# Mutating an antibody Fv against an ABM domain protein

The binder covers a surface built from a helical stretch and the neighboring strands of its target, an ABM domain-containing protein from Actinomycetes. This surface mixes hydrophobic side chains with aspartates and arginines.

Target sequence: MSYVLRAEWTIGEGHTDTVLKALAELGPLSRREPGNKIYQPYQAPDRPDVIHIFEVYEDESAFQAHIDSDHYQRLVIGTVAPLLVDRQRAVFHTLDL

Starting antibody Fv: VH: QVQLVESGGGSVQPGRSLRLSCEASGFTFSDYSMHWVRQPPGKGLEWVSSISPDGDVIAYADSVKGRFTISRDNARNSLYLQMNSLRLEDTAFYYCAKEGDKKIYGGITLDYWGQGTLVTVSS VL: QSVLTQPPSASGTPGQRVTISCSGSSSNVGETYVYWYQQLPGTAPKLLIYRNSERPSGVPDRFSGSRSGTSASLAISGLRSEDEADYYCAASDIDNLIPVVFGTGTKVTVL

The predicted pose of the binder on its target:
């Protein structure tokens, strides 16, 4: 069983490019975490101001290590969060089929 | 050496306005977000507002939304807080604070503070 | 809205260890770094601890911080009279999109 996150960021007007720049740094750093399996931002073509992130970790403690990381704190908490008008996040578990 | 000097405090009646200023020196002002934090006499700290380096990202505490306006003038190294429709509960010392470098502190920190200016709202 | 809860006071004699708790929620202390500010009487606050447990240059190593779950703690070992001050924890709140949420503050008295 793996620990799955789906995050959704709704970006304030005029800040999408800045958030994408932060994600360009955050993505590779997150994928290099020992417990990360997937870190994939995506968006609908007609809603560029809404970013979705599909994340898979080995377990909940691997996700905790992600949010405790310097890159999460600096880029998500310090840079992206001030640019958002809304943030949603939901937890799922993989089905071992 | 980083210095932040607030001014513009004073005594006013409820419903009136004041404009606070903060003059900054000792760092490249236009590179950093700036914050206002207040502290009622004998009480705790309350974050009030923030503004990004270029002035295009602004946040307010719910208690001041619609009444206070933060702004900055990077050519003058100055931060401002326009406080309209003042209430008794706005009585406080108002501090100007510099946000620290995220590469050093990891998140949103206030690494340097001014000495504060007192705003008293009383009838 | 978001508030971090601290005891209103703590006291000790010189040389003792004093601890100050900071209680938050999953969206603030549980997800963001915790910072501590020291406010000496009649002065502005100054940064004391960052990234949960790190000290800026000039802060003695008798100040230590930690975070676990939705709580954080500041410890002052070898208490000195110059440590008599107000202490505030702080964090961001990611769910409410608040850049800085302060704790309620703790007055430390040296007896």

Every structure and every effect on binding described here comes from computation, not experiment. Numbering is sequential along each chain. Binder residues carry the label VH or VL, and unlabeled residues belong to the target. Each mutant is made from, and compared with, the best design so far, called the parent sequence.

## VL L to Y at position 97

VL L97, in CDR-L3, rests against V85 on a target strand. The complex bearing tyrosine here is predicted to be far looser than that of the parent sequence. The ring only grazes L84, D86 and R87, and the V85 contact disappears, suggesting that tyrosine fits this strand less well than leucine.

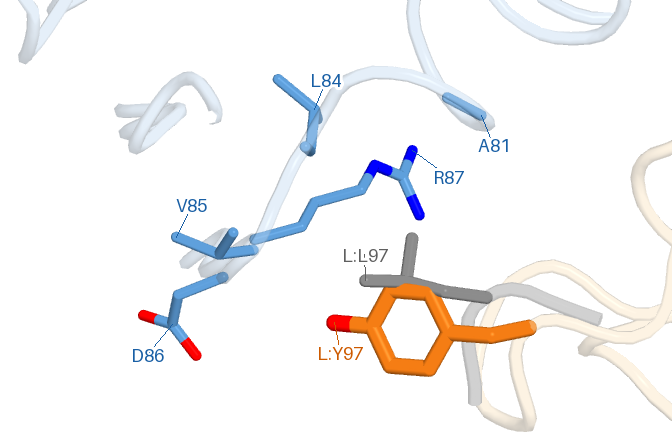
VL L to Y at position 97 beside L84, V85, D86 and R87, with the old side chain gray, the new one orange and target residues blue. The close-ups each come from a single predicted structure, whose polar contacts are dashed; the description keeps to bonds found in a majority of the models.

## VL Y to W at position 33

VL Y33, in CDR-L1, lies against Q73 and shares a backbone hydrogen bond with it. What tryptophan produces is tighter predicted binding, and this mutant becomes the parent sequence. VL W33 keeps those contacts, spreads over D68, S69 and D70, and hydrogen-bonds to the D68 backbone. The indole probably suits this site because it offers both a broad face and an NH donor.

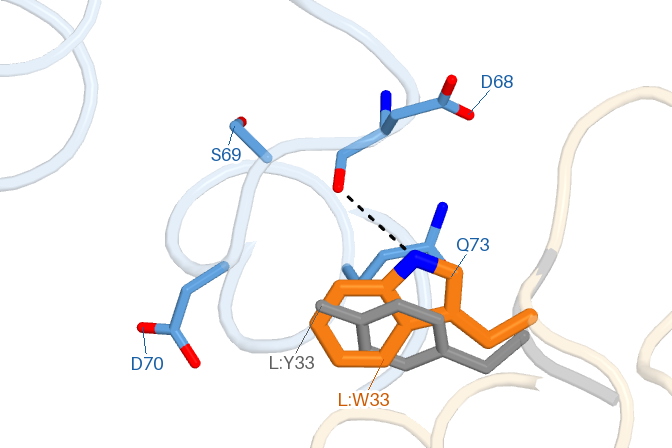
VL Y to W at position 33, with D68, S69, D70 and Q73.

## VL W to F at position 33, D to Y at 95 and L to I at 97

VL W33 covers D68 through D70 and Q73, VL D95 forms a salt bridge with R87, and VL L97 touches L84 and V85. In the modelled complex, this combination is strongly affinity-reducing. Phenylalanine retains only the Q73 contacts, tyrosine trades the salt bridge for packing and a hydrogen bond to R89, and isoleucine holds only V85. Any of these losses could contribute.

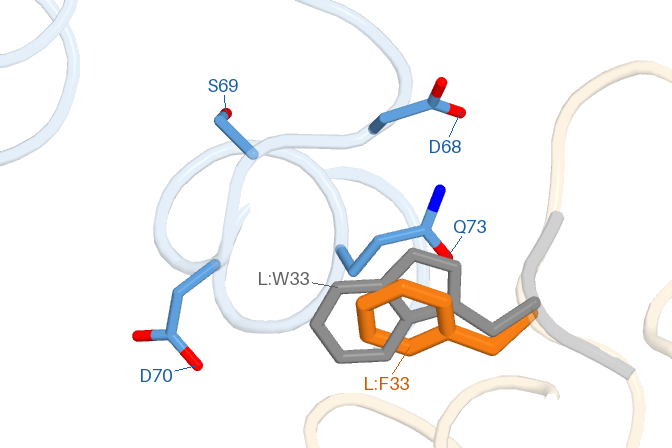
VL W to F at position 33, with D68, S69, D70 and Q73.

## VL E to T at position 31, T to L at 32 and W to P at 33

VL E31 hydrogen-bonds to Y72 and pairs with R87 and R89, VL T32 touches I77, and VL W33 covers the D68 patch. Adding these mutations should make binding much weaker. No reliable placement of the binder emerges. Plausibly, removing a charge and an indole while constraining the backbone with proline disrupts CDR-L1.

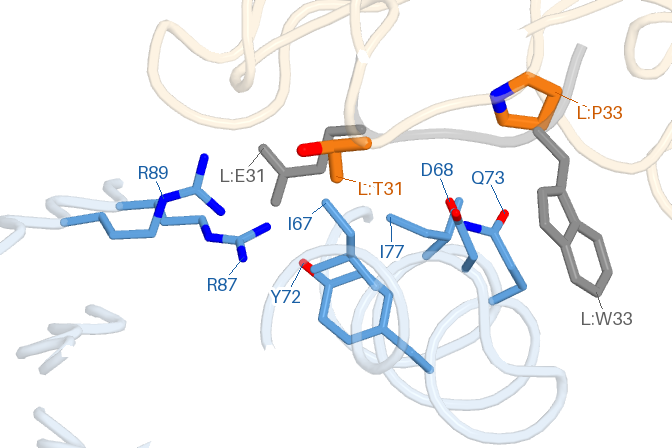
VL E to T at position 31 and W to P at 33, with D68, Y72, Q73, R87 and R89.

## VL G to A at position 30, E to Y at 31 and L to Q at 97

VL G30 skims Q64 and I67, VL E31 links Y72 with R87 and R89, and VL L97 meets L84 and V85. Consider this triple mutation, which is expected to worsen binding greatly. Tyrosine reaches F63 and hydrogen-bonds to R89, but lacks glutamate's salt bridges and Y72 bond. Alanine and glutamine make only glancing contact. New R89 interactions from VL S26 and VL D95 apparently cannot compensate.

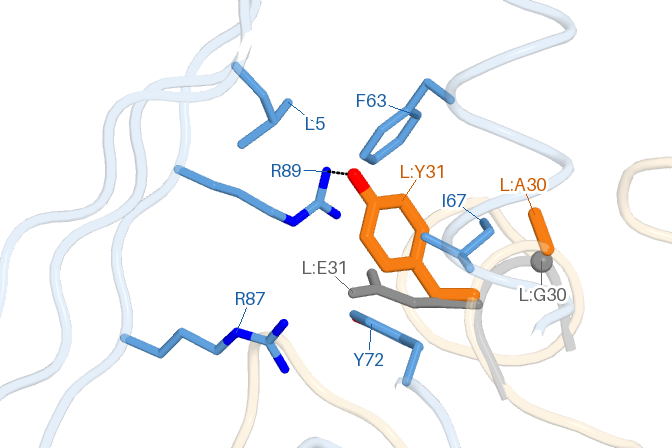
VL E to Y at position 31 and G to A at 30, with F63, I67, Y72, R87 and R89.

## VH I to Q at position 108

VH I108, in CDR-H3, lightly brushes I77, G78 and P82. The complex bearing glutamine is predicted to be about as tight as that of the parent sequence, which is retained. The amide hydrogen-bonds to the I77 backbone and VH K103 meets R74, while VL W33 loses S69. The new bond may only repay the cost of stripping water from the amide.

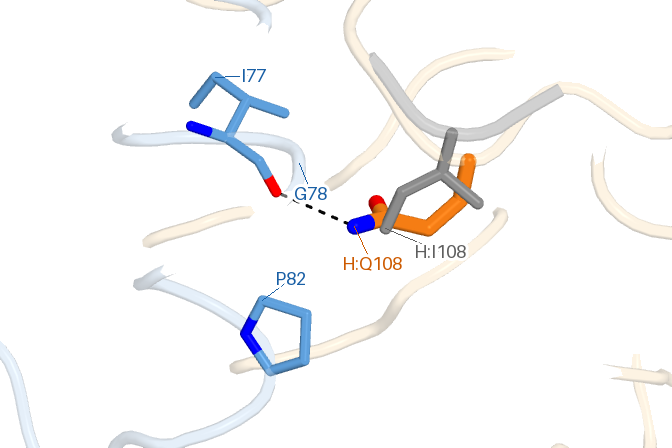
VH I to Q at position 108, with I77, G78 and P82.

## VL E to F at position 31

VL E31 lies against I67 and Y72, hydrogen-bonds to Y72 and offsets the charges of R87 and R89. What phenylalanine produces is far weaker computed binding. Its ring contacts all of those residues and F63 too, yet can form neither the salt bridges nor the Y72 hydrogen bond. Packing alone seems insufficient at this partly polar site.

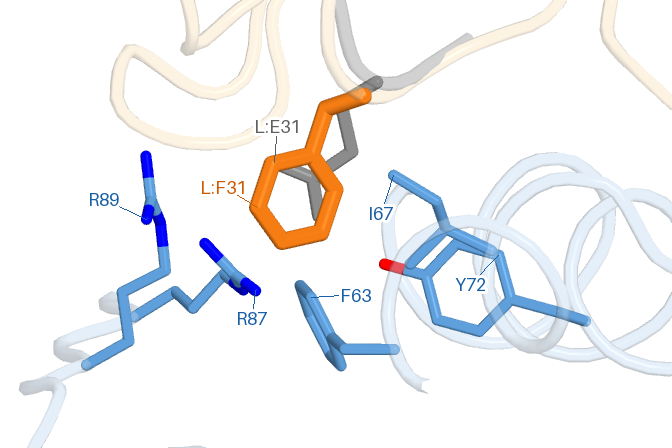
VL E to F at position 31, with F63, I67, Y72, R87 and R89.

## VH G to Y at position 106; VL G to S at 30 and W to Y at 33

VH G106 sits lightly against Q73 and R74, VL G30 skims Q64 and I67, and VL W33 bonds to the D68 backbone. In the modelled complex, the combined change is sharply affinity-reducing. VH Y106 lies against D70, Q73 and R74, while VL S30 stays peripheral. VL Y33 bonds to D70 but gives up D68 and S69. Losing the indole is a likely contributor, since tyrosine alone already compares unfavorably with it.

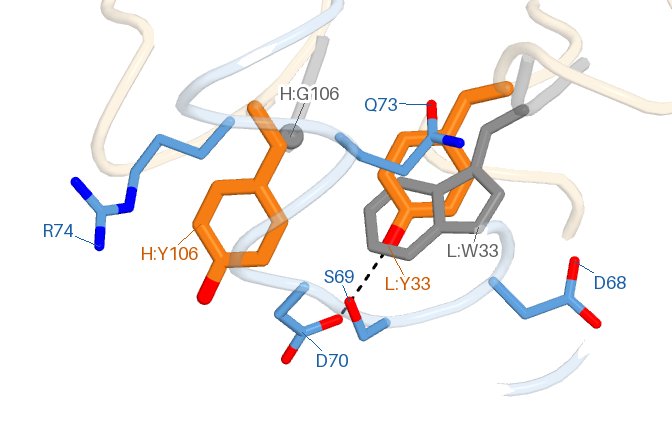
VL W to Y at position 33 and VH G to Y at 106, with D68, S69, D70, Q73 and R74.

## VH D to L at position 56; VL T to F at 32 and L to V at 97

VH D56, in CDR-H2, just reaches H15, while VL T32 touches I77 and VL L97 meets L84 and V85. Adding these mutations should weaken binding greatly. The binder's position becomes too uncertain to assign contacts. Phenylalanine may crowd the space beside I77, although its effect cannot be separated from the others.

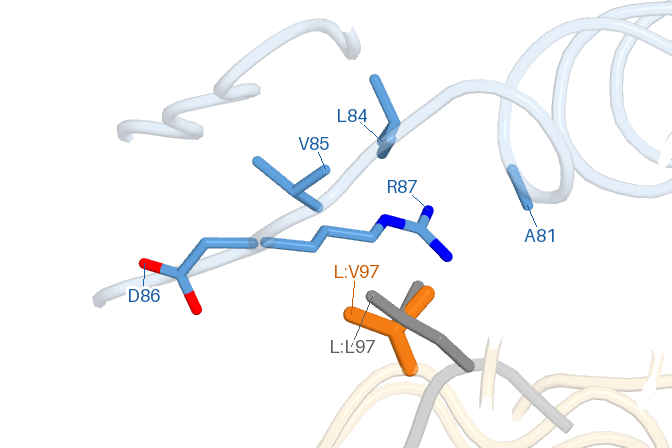
VL L to V at position 97, with A81, L84, V85, D86 and R87.

## VH K to L at position 102 and I to Q at 108; VL I to F at 94

VH K102 contacts R74 and G78, VH I108 brushes the helix around I77, and VL I94, in CDR-L3, touches I77, A81 and R87. Consider this set, which is predicted to improve binding and so enters the parent sequence.

VL F94 keeps isoleucine's partners and adds V76 and L84, probably filling a hydrophobic hollow more completely. VH L102 stays on G78, and VH Q108 bonds to the I77 backbone. The glutamine makes little difference alone, which points toward the other mutations or the combination.

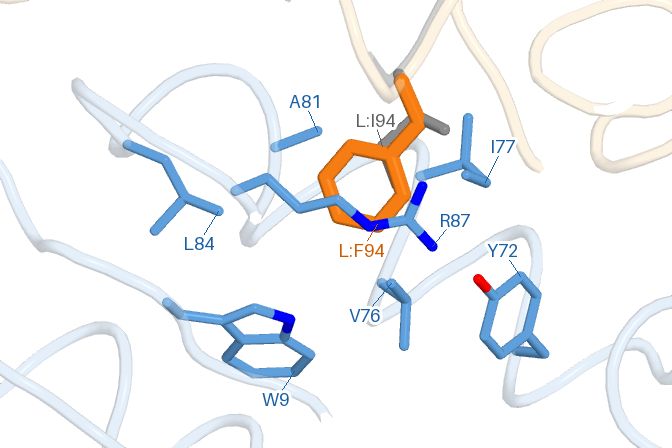
VL I to F at position 94, with V76, I77, A81, L84 and R87.

## VH L to E at position 102; VL S to N at 53 and F to I at 94

VH L102 rests on G78, VL S53 in CDR-L2 has no lasting target contact, and VL F94 reaches V76 and L84. The complex bearing these mutations is predicted to be much looser than that of the parent sequence. Glutamate gains R74 and a hydrogen bond to T79, asparagine remains unengaged, and isoleucine loses V76 and L84. Poorer filling of the hollow is a plausible contributor.

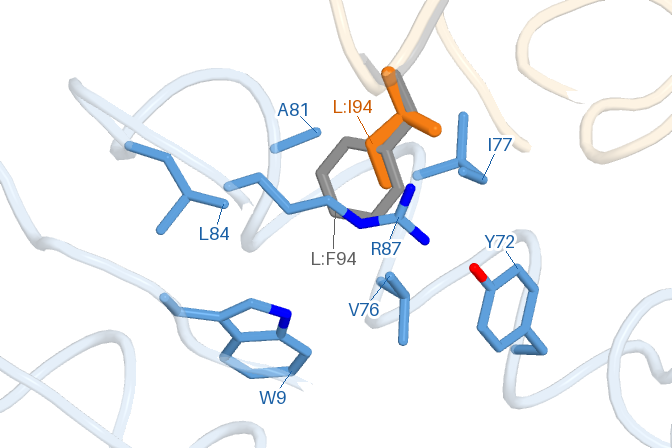
VL F to I at position 94, with V76, I77, A81, L84 and R87.

## VH K to A at position 103

VH K103, in CDR-H3, makes only glancing contact with R74. What alanine produces is essentially unaltered predicted binding, and the parent sequence stays. Alanine grazes R74 as well, so the lysine's length and charge appear to matter little.

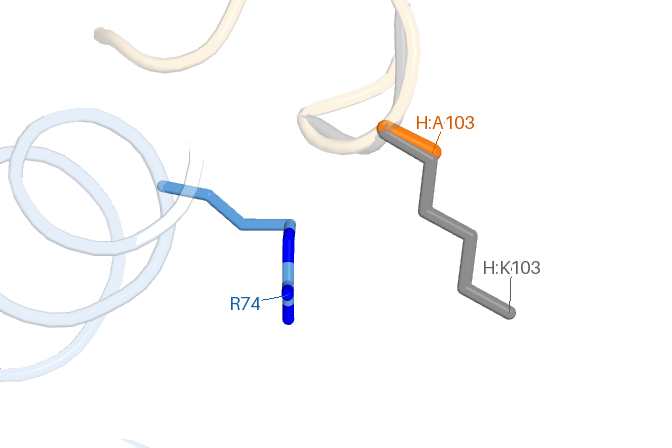
VH K to A at position 103, with R74.

## VH I to L at position 104; VL E to W at 31 and V to A at 100

VL E31 bonds to Y72 and pairs with R87 and R89, whereas VH I104 and VL V100 have no persistent target contacts. In the modelled complex, this combination is affinity-enhancing, and it becomes the parent sequence.

VL W31 nestles among F63, I67, Y72, R87 and R89 and, unlike phenylalanine, preserves a hydrogen bond to Y72. Glutamate's salt bridges go, but R89 gains a hydrogen bond with VL S26 and a salt bridge with VL D95. The other new side chains remain unengaged. Although tryptophan makes the visible difference, this mutant cannot show which mutation supplies the gain.

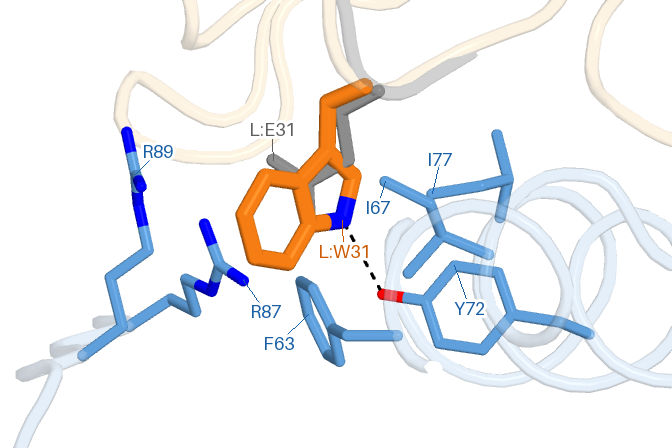
VL E to W at position 31, with F63, I67, Y72, R87 and R89.

## VL T to I at position 32

VL T32 touches I77 from between the CDR-L1 tryptophans. Adding isoleucine here should make binding far weaker. No dependable arrangement of the complex is found, so contacts cannot explain the result. Threonine's small size or its hydroxyl may be needed to keep the loop in shape.

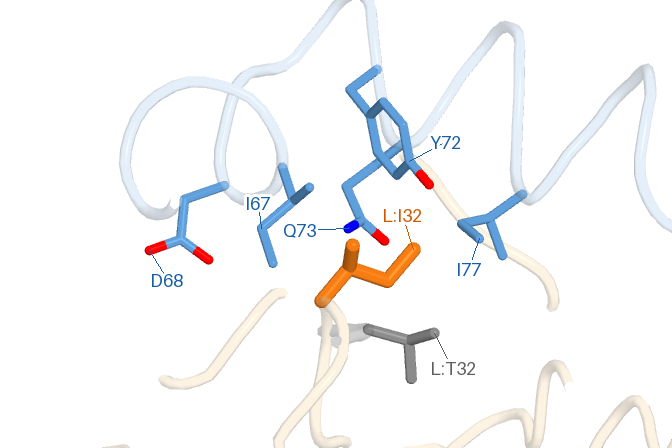
VL T to I at position 32, overlaid on the parent's pose, with Y72, Q73 and I77.

## VH V to F at position 57; VL W to K at 31 and T to Q at 32

VH V57, in CDR-H2, touches L83, VL W31 sits among Y72 and its neighbors, and VL T32 meets I77. Consider these replacements, which are expected to worsen binding severely. The binder cannot be placed with confidence. Lysine may be repelled by R87 and R89, and glutamine may be too large for threonine's place.

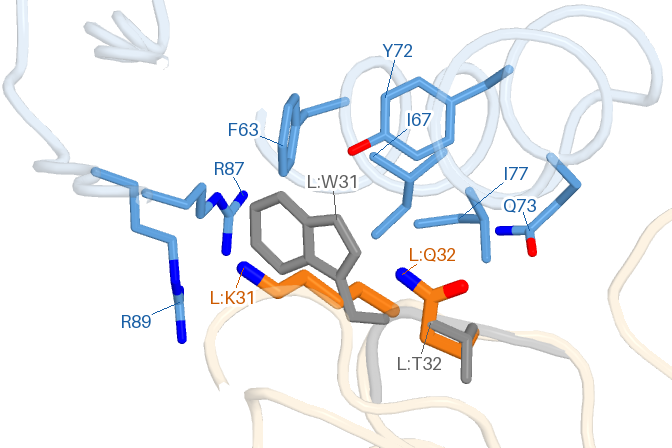
VL W to K at position 31 and T to Q at 32, overlaid on the parent's pose, with Y72, I77, R87 and R89.

## VH G to A at position 106; VL G to T at 30 and R to G at 51

The original contacts are all light: VH G106 with Q73, R74 and G78, VL G30 with Q64 and I67, and VL R51 with D70. The mutant complex is predicted to be far looser than that of the parent sequence. Alanine settles against R74, while both mutated VL positions disengage. Among other shifts, VH Q108 loses its I77 hydrogen bond and VL W31 loses F63. Replacing glycines may reshape the loops, though no single cause is isolated.

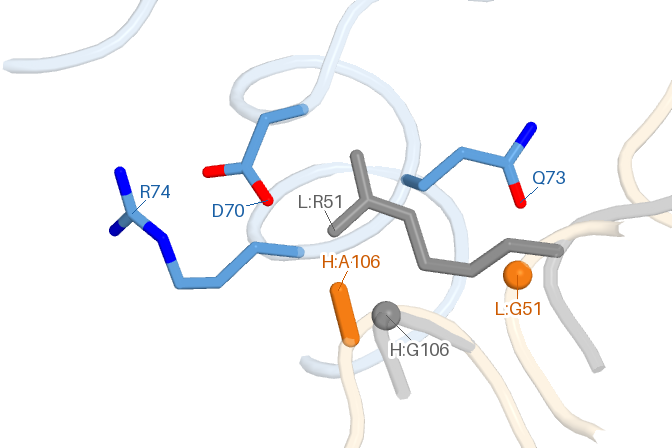
VH G to A at position 106 and VL R to G at 51, with D70, Q73 and R74.

## VL W to E at position 31

VL W31 contacts F63, I67, R87 and R89 and hydrogen-bonds to Y72. What the return to glutamate produces is about the same computed binding, so the parent sequence keeps tryptophan. Glutamate holds the Y72 bond and regains its salt bridges, while VL S26 and VL D95 release R89.

Charge pairing and broad packing thus seem interchangeable here when the Y72 bond survives. The earlier gain therefore cannot be assigned to tryptophan alone. VH L104 and VL A100 may contribute in ways the contacts do not reveal.

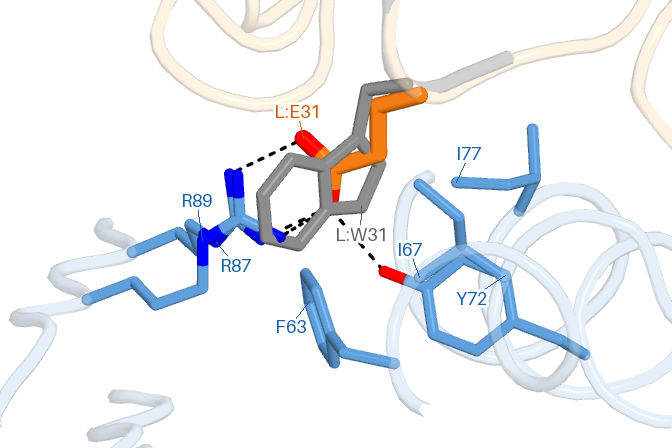
VL W to E at position 31, with F63, I67, Y72, R87 and R89.

## VL F to A at position 94

VL F94 fits among V76, I77, A81, L84 and R87. In the modelled complex, alanine is a strongly affinity-reducing change. It scarcely reaches I77 and R87. In addition, VL W31 loses packing against Y72 and R87, and VL D95 loses its R87 salt bridge. The ring probably both fills the hollow and supports neighboring contacts.

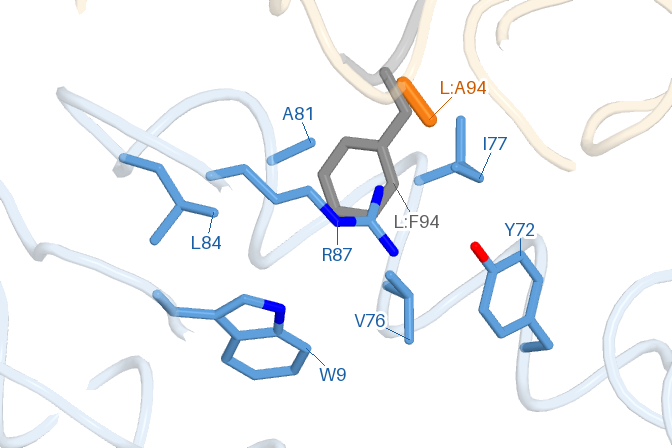
VL F to A at position 94, with V76, I77, A81, L84 and R87.

## The resulting design and what the target favors

The best design carries VH K to L at position 102, I to L at 104 and I to Q at 108, together with VL E to W at 31, Y to W at 33, I to F at 94 and V to A at 100. It is predicted to bind far better than the starting Fv, through a confidently modelled interface.

Final sequence: VH: QVQLVESGGGSVQPGRSLRLSCEASGFTFSDYSMHWVRQPPGKGLEWVSSISPDGDVIAYADSVKGRFTISRDNARNSLYLQMNSLRLEDTAFYYCAKEGDLKLYGGQTLDYWGQGTLVTVSS VL: QSVLTQPPSASGTPGQRVTISCSGSSSNVGWTWVYWYQQLPGTAPKLLIYRNSERPSGVPDRFSGSRSGTSASLAISGLRSEDEADYYCAASDFDNLIPAVFGTGTKVTVL

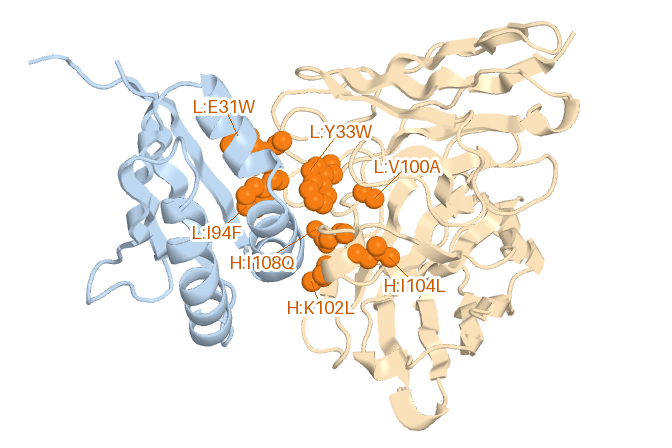
The whole final complex, with the target pale blue, the binder pale orange and side chains that differ from the start as orange spheres.

The predictions favor an interface carried mainly by CDR-L1 and CDR-L3. In CDR-L1, they prefer glutamate or tryptophan bonding to Y72 at VL 31, threonine beside I77 at VL 32, and tryptophan reaching the D68 backbone at VL 33. In CDR-L3, they favor phenylalanine at VL 94 in the hollow near V76 and L84, and leucine at VL 97 against V85. VL D95 pairs with R87 and R89, and framework residue VL R67 with D68, although neither is tested alone. VH adds smaller contacts with I77, G78 and L83.

The predictions argue against phenylalanine at VL 31, larger side chains at VL 32, smaller rings at VL 33, alanine at VL 94 and tyrosine at VL 97. On this surface they favor large aromatic side chains where these add packing while keeping the nearby hydrogen bonds satisfied.